The binder covered a mostly helical surface of the RNA polymerase sigma24 factor from Saccharothrix, where leucines, valines, a methionine and a pair of aromatic rings lay among charged side chains.

Target sequence: MRSDPGSPEGFAEFVAERSDSLVRAAWLLTGDEHKAEDLVQVALVRLWERWSKVDEPGAYARRVLYTTYVTWWRRRWRAETPSAAVPDTVTRDDVAGDAVVRLAVRARLARLSSRQRAVVVLRYFEDCSVEEAARALGCSTGSIKTHTSRALAVLREDAVLRTLMEEGVVL

The starting design was a 64-residue minibinder with three helices: SSEELEEIARRLLERLKANPKYAEKARQAERIYKRAKKEAKEDGDDDPEGLAFGFAIILLASVI

Backbone model:
């Protein structure tokens, strides 16, 4: 079988099409623009190194992103206590309501464990099946279902999230 | 109740679809919700309240 080395056009096209979704997932996972950029950079560099060899580049980049996130959370970011740290987005107010909603969503996701947060982002933001999420995290489908159920239970009890939905505040 | 939450999420969806800034992401969020709901039903994992919150979260995140 003839191996075609990774074409710069093919990789550049993938990045143009998929980088926004990778950045959004990374931001939802980390709550920090710089951490999100670092995660995405690792995933894209690793994908580039194997561009000609991977059959499903999107799935590969996703797996690198999420496994790197879990590792970095365990090794580095656990010591950075989850906080309601507010990025200074008020000075870039395209829509002030958007900034409030972003902060509220991040604060709600921060209440989840790193694994629960990853599962929610995979299942509900990236539209992964239970099986796809299991492959991305390297765990069983039963583990995905259990973590999904636990994450939804935490979020279901969230009065702030319910209020945002009911009133459509600031939107 | 799950019925109240689902109705609230539906109203939010309609408002986001009406706003050109968010309409595409809101439609994507709706597709994700429909797939998640279908999968839950097929797997026997019917948790209507949890699914309504999942839908609400992806709708709110669509403004991100």
């Amino acid at each position: 079988m003839r191996s075609d080395p990774g074409s710069p056009e093919g990789f550049a096209e993938f990045v143009a099409e998929r980088s926004d979704s990778l950045v959004r997932a990374a931001w939802l996972l980390t709550g920090d623009e710089h951490k999100a950029e670092d995660l995405v950079q690792v995933a894209l560099v690793r994908l580039w190194e194997r561009w000609s060899k991977v059959d499903e580049p999107g799935a590969y980049a996703r797996r690198v992103l999420y496994t790197t996130y879990v590792t970095w959370w365990r090794r580095r970011w656990r010591a950075e206590t989850p906080s309601a740290a507010v990025p200074d987005t008020v000075t870039r107010d395209d829509v002030a309501g958007d900034a409030v909603v972003r902060l509220a969503v991040r604060a709600r996701l921060a209440r989840l464990s790193s694994r629960q947060r990853a599962v929610v982002v995979l299942r509900y933001f990236e539209d992964c099946s239970v099986e796809e999420a299991a492959r991305a995290l390297g765990c069983s489908t039963g583990s995905i279902k259990t973590h999904t159920s636990r994450a939804l239970a935490v979020l279901r009890e969230d009065a702030v999230l319910r209020t945002l939905m009911e009133e459509g505040v600031v939107l | 109740s799950s019925e109240e939450l689902e109705e609230i999420a539906r109203r939010l969806l309609e408002r986001l679809k009406a706003n050109p800034k968010y309409a595409e992401k809101a439609r994507q969020a709706e597709r994700i919700y429909k797939r998640a709901k279908k999968e839950a039903k097929e797997d026997g994992d019917d948790d209507p309240e949890g699914l309504a919150f999942g839908f609400a979260i992806i709708l709110l995140a669509s403004v991100i």

The structures and outcomes described here were all computed, and nobody measured binding. Each trial was compared with the working design, meaning the best one up to that point. Mutations always refer to the binder.

Trial 1 made I58L and came out about level by the score. In helix 3, either side chain rested against the target's Tyr124 and Phe125, so this spot seemed to accept both hydrophobic shapes. New contacts elsewhere brought no clear benefit, and the starting design stayed in place.

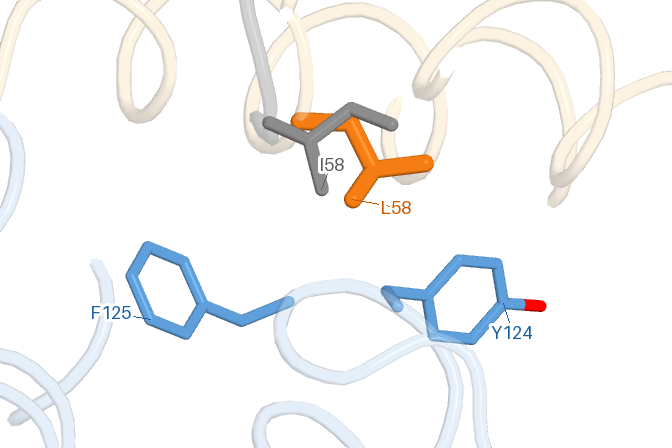
I58L beside Tyr124 and Phe125, with the old side chain gray, the new one orange and target residues blue. In every panel, a dashed line is a polar contact in that particular model; the discussion ignores those that don't recur across predictions.

Trial 2, R15L/L16H, was predicted to weaken binding and was dropped. Arg15 in binder helix 1 had donated a hydrogen bond to the backbone of target Gly168, which a leucine side chain cannot do, while binder Leu16 had no consistent partner. Losing that bond may have mattered, but the variant could not be placed reliably and the mutations were not tested separately.

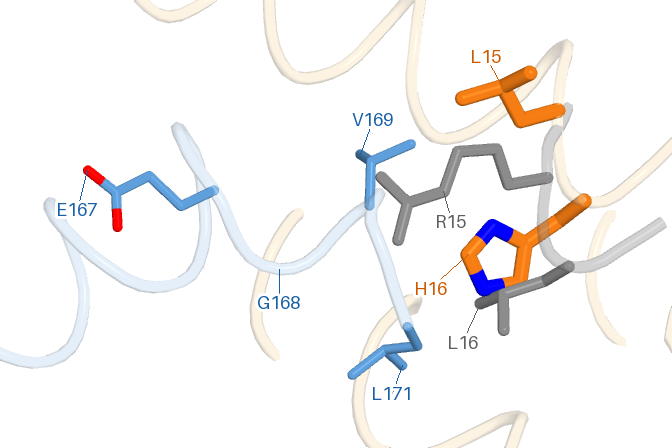
R15L/L16H near target Glu167, Gly168, Val169 and Leu171.

G50E, in trial 3, was superior by the score and entered the working design. The glycine in helix 3 had only grazed target Leu152 and Arg156, whereas glutamate lay against Ser149 and Leu152, probably filling unused space. The binder also shifted. Its Glu4 formed a salt bridge with target Arg162, and its Lys25 moved away from the like charge of target Arg24, although its Glu39 lost a bridge to target Arg123.

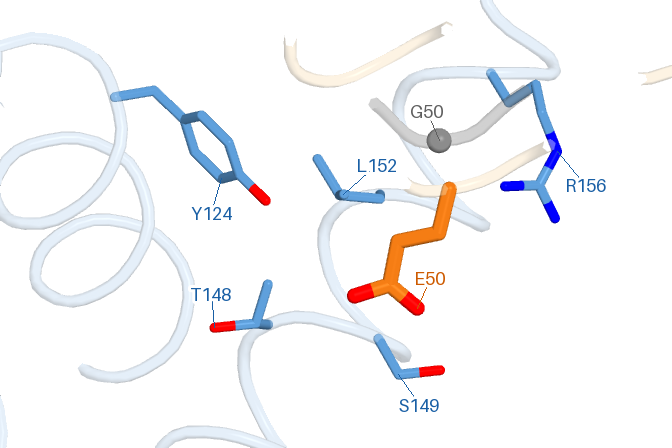
G50E with target Ser149, Leu152 and Arg156.

Trial 4 combined R15P/R35K and was far inferior by the score, with no dependable binding position. Binder Arg15 had been hydrogen bonding to the backbone of target Glu166 and Val169, while binder Arg35 only brushed target Asp127. Proline cannot supply those bonds and tends to break helices, making it the likelier cause, though the pairing left that unproven.

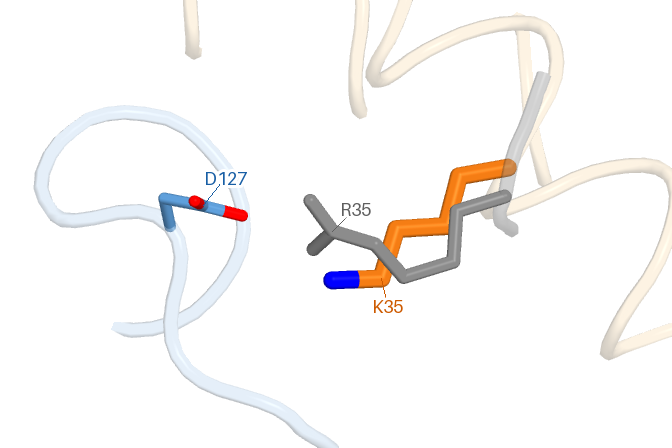
R35K near target Asp127, with the variant overlaid on the earlier design's pose.

In trial 5, E50M was predicted to weaken binding greatly. The glutamate had sat against target Ser149 and Leu152, and the methionine variant gave no trustworthy complex to compare. Since both glycine and methionine fared worse than glutamate, the position seemed to need a polar tip, suited to the serine hydroxyl, as well as reach.

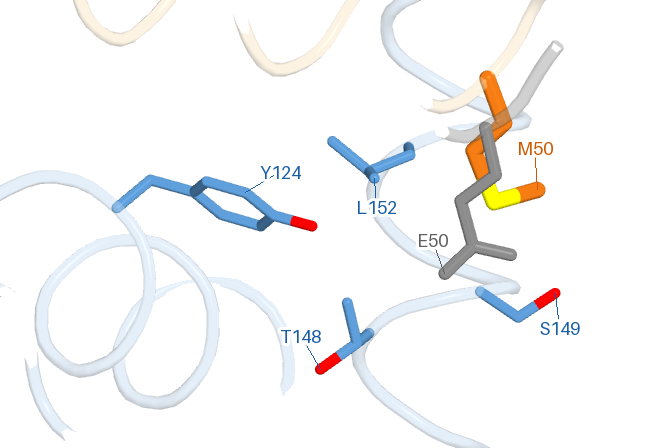
E50M with target Tyr124, Thr148, Ser149 and Leu152.

V63L followed in trial 6 and was much inferior by the score. Near the end of helix 3, valine had touched target Asp98, Val101 and Val169, of which leucine kept only Val101. Binder Ile64 also lost its contact with Val101, and binder Ile57 its contact with target Tyr124. The longer side chain may have fitted poorly enough to unsettle its neighbors.

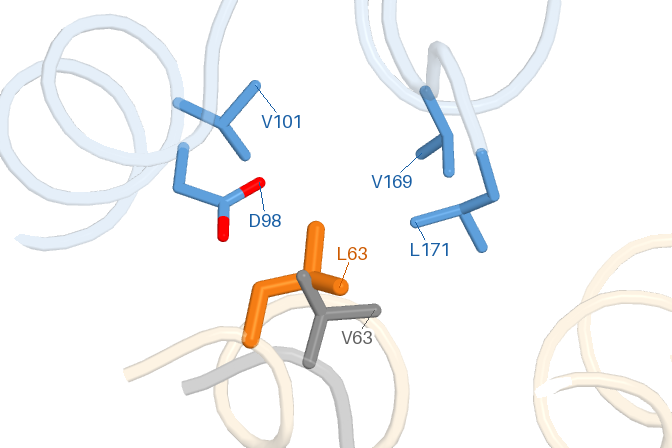
V63L among target Asp98, Val101, Val169 and Leu171.

Trial 7, L16F/Y22V, was predicted to weaken binding sharply. Binder Leu16 had made only glancing contact with target Leu171, as had binder loop residue Tyr22 with target Asp98. The variant's placement was uncertain, and such light contacts did not explain so large a loss.

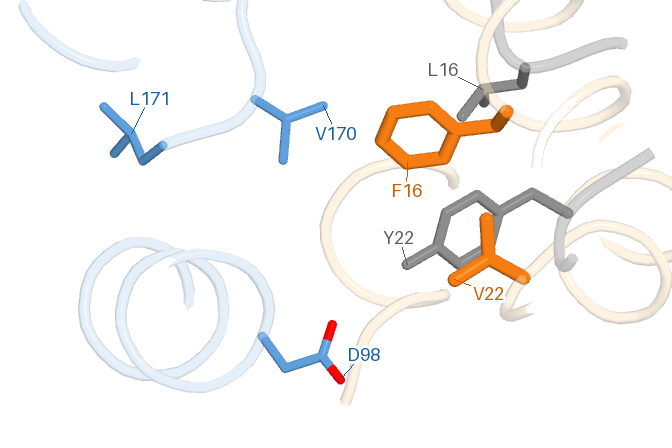
L16F/Y22V near target Asp98, Val170 and Leu171.

With I57Y/I64W, trial 8 was far inferior by the score. In helix 3, Tyr57 gave up target Tyr124, kept Phe125 and reached Leu155, Leu161 and Met165. At the binder's tip, Ile64 had nestled among target Val101, Arg102, Val105 and Phe125, but tryptophan lay against Arg24, Trp27 and Arg102 instead. The rings may have been too bulky for the original sites, though neither could be blamed alone.

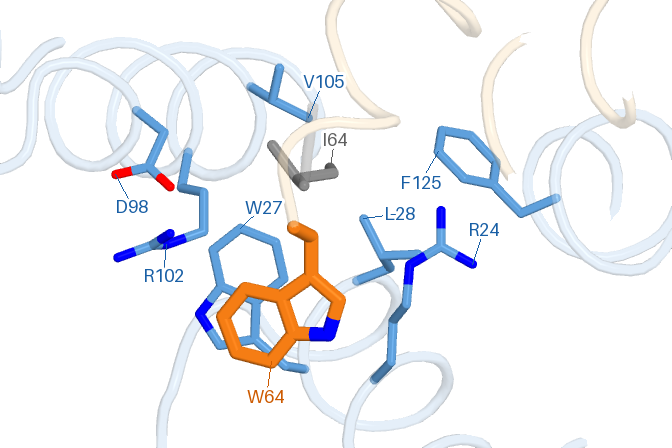
I64W with target Arg24, Trp27, Arg102, Val105 and Phe125.

Trial 9 introduced A61L, which was predicted to strengthen binding and joined G50E in the working design. Alanine at this helix 3 position had reached only target Phe125, while leucine extended to Leu28 and Tyr124 too. Fuller coverage of that hydrophobic patch plausibly outweighed the packing lost at binder positions 57, 63 and 64. Binder Glu39 also regained its salt bridge with target Arg123.

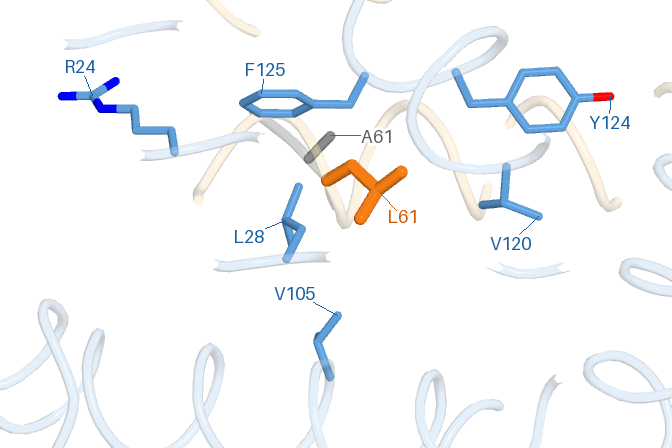
A61L beside target Leu28, Tyr124 and Phe125.

L61R, the mutation in trial 10, was far inferior by the score. Arginine still touched target Phe125, and it added a hydrogen bond to the Tyr124 backbone and a salt bridge with Asp127. However, it gave up leucine's packing against Leu28 and Tyr124, and binder Arg35 lost its own bridge to target Asp127. The new polar bonds apparently did not repay the cost of putting a charge at a hydrophobic site.

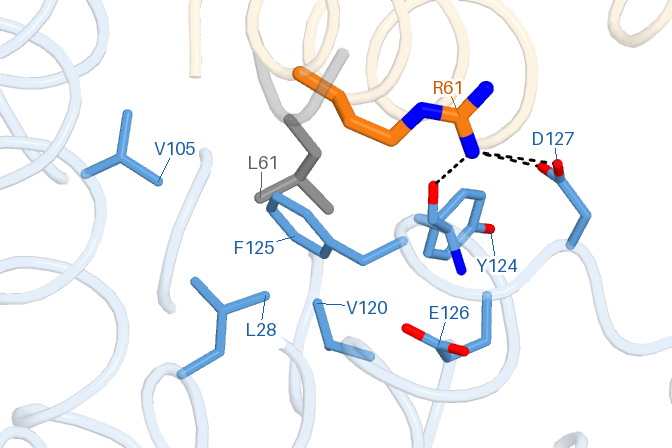
L61R with target Leu28, Tyr124, Phe125 and Asp127.

Trial 11 paired F53Q/I57Y and was predicted to weaken binding severely, leaving no reliable bound arrangement. Binder Phe53 had lain across target Leu152, Leu155, Arg156 and Met165, and binder Ile57 against Tyr124, Leu161 and Met165. Polar glutamine would be a poor replacement for the ring on that largely oily surface. Still, I57Y had also featured in trial 8, so either mutation could have been responsible.

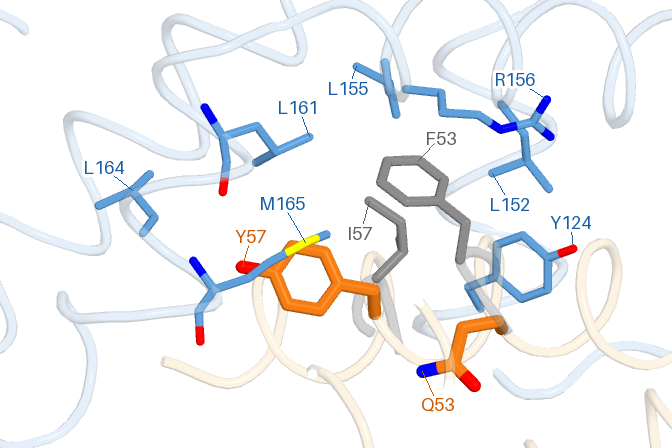
F53Q/I57Y near target Tyr124, Leu152, Leu155 and Met165, with the variant overlaid on the earlier design's pose.

K21R left predicted binding essentially unchanged in trial 12 and was not kept. Lysine and arginine in this binder loop each formed a salt bridge with target Asp98, suggesting that either positive group would serve.

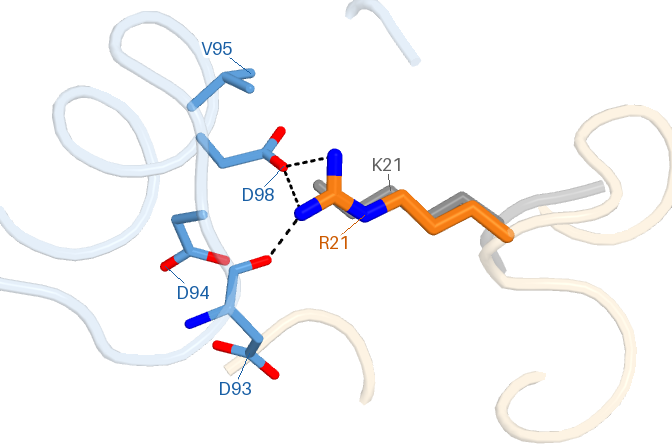
K21R near target Asp93, Asp94, Val95 and Asp98.

In trial 13, L61Y proved much inferior by the score. Leucine had fitted against target Leu28, Tyr124 and Phe125, but with tyrosine the binder could not be positioned with confidence. A rigid ring ending in a hydroxyl was perhaps too large or too polar for the site.

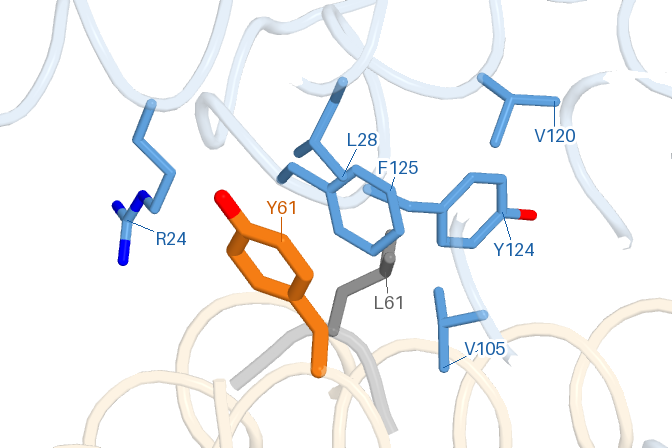
L61Y among target Leu28, Val120, Tyr124 and Phe125.

Trial 14, E49V/L61A, was predicted to weaken binding substantially. Valine in helix 3 leaned on target Arg156, which the glutamate had scarcely reached. Binder Ala61 kept target Phe125 and made a backbone hydrogen bond to Arg24, but lost Leu28 and Tyr124. Undoing the gain from trial 9 probably explained part of the decline, while the share due to E49V remained unknown.

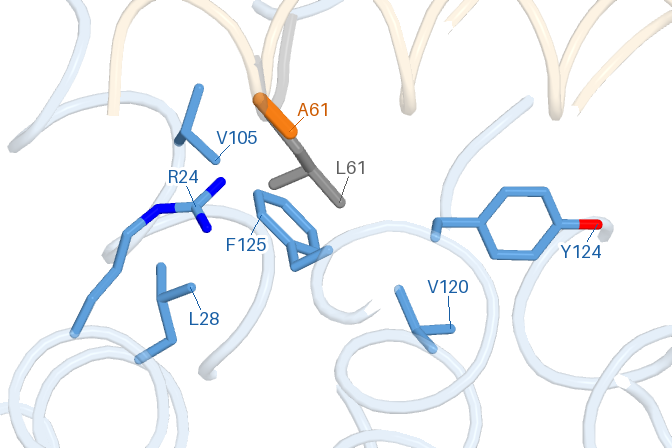
L61A with target Arg24, Leu28, Tyr124 and Phe125.

Trial 15 made I57L/I58R, which was far superior by the score and became part of the working design. Binder Leu57 held on to target Tyr124 and Met165 while letting go of Leu161. Binder Arg58 preserved the isoleucine's packing against target Tyr124 and added a salt bridge with Asp127 and a hydrogen bond to the Arg123 backbone, despite that residue's nearby positive charge.

Arginine seemed well suited to this border between aromatic and charged surface, offering a hydrocarbon stem to one and a charged tip to the other. The gain came even though binder Arg35 and Glu39 lost their salt bridges. Neither mutation was tried alone, so the credit belonged to the pair.

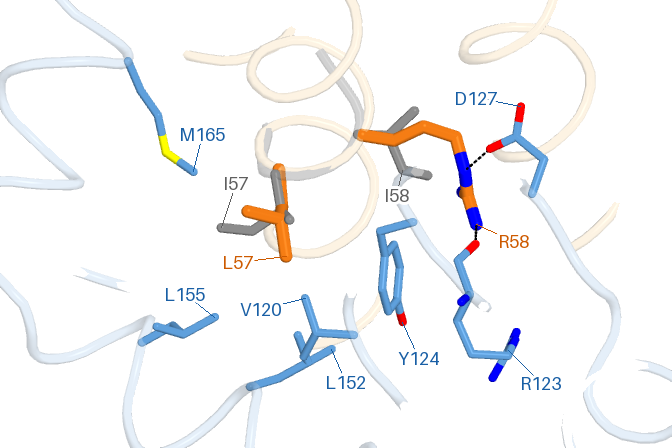
I57L/I58R with target Arg123, Tyr124, Asp127 and Met165.

For I8L/L12F in trial 16, the score hardly moved, and the pair was not adopted. In binder helix 1, Leu8 met target Arg162, Met165 and Glu166 just as isoleucine had. Binder Phe12 kept target Val169 and added Met165 without evident benefit, suggesting some tolerance for different hydrophobic shapes on this face.

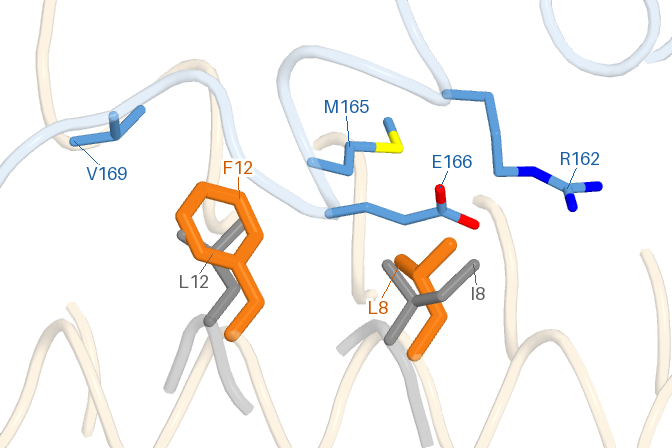
I8L/L12F beside target Arg162, Met165, Glu166 and Val169.

The best design overall carried G50E/I57L/I58R/A61L. It was far superior to the start by the score, and its interface was predicted with confidence.

Final sequence: SSEELEEIARRLLERLKANPKYAEKARQAERIYKRAKKEAKEDGDDDPEELAFGFALRLLLSVI

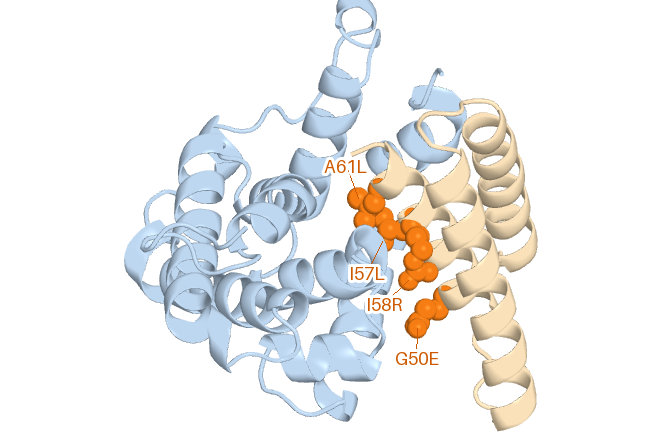
The final complex, with the target pale blue, the binder pale orange and side chains that differ from the start as orange spheres.

Taken together, the predictions favored a binder whose helix 3 laid a hydrophobic face on the target. Binder Phe53, Leu57, Leu60 and Leu61, followed by Ile64, covered target Val105, Tyr124, Phe125, Leu152, Leu155 and Met165. Fit appeared to matter more than bulk, since position 61 preferred leucine to alanine, arginine or tyrosine, and position 63 preferred valine to leucine.

Beside that face, the favored side chains could both pack and form polar bonds: glutamate at 50 next to target Ser149, and arginine at 58, tested together with Leu57, next to target Asp127. Binder Arg15 held the backbone near the target's C terminus, and either lysine or arginine at 21 paired with target Asp98.

The predictions argued against glycine or methionine at 50. They also disfavored variants that replaced Arg15, Phe53 or the Leu16 and Tyr22 pair, or that put large rings at 57 and 64, although those warnings rested on combined mutations.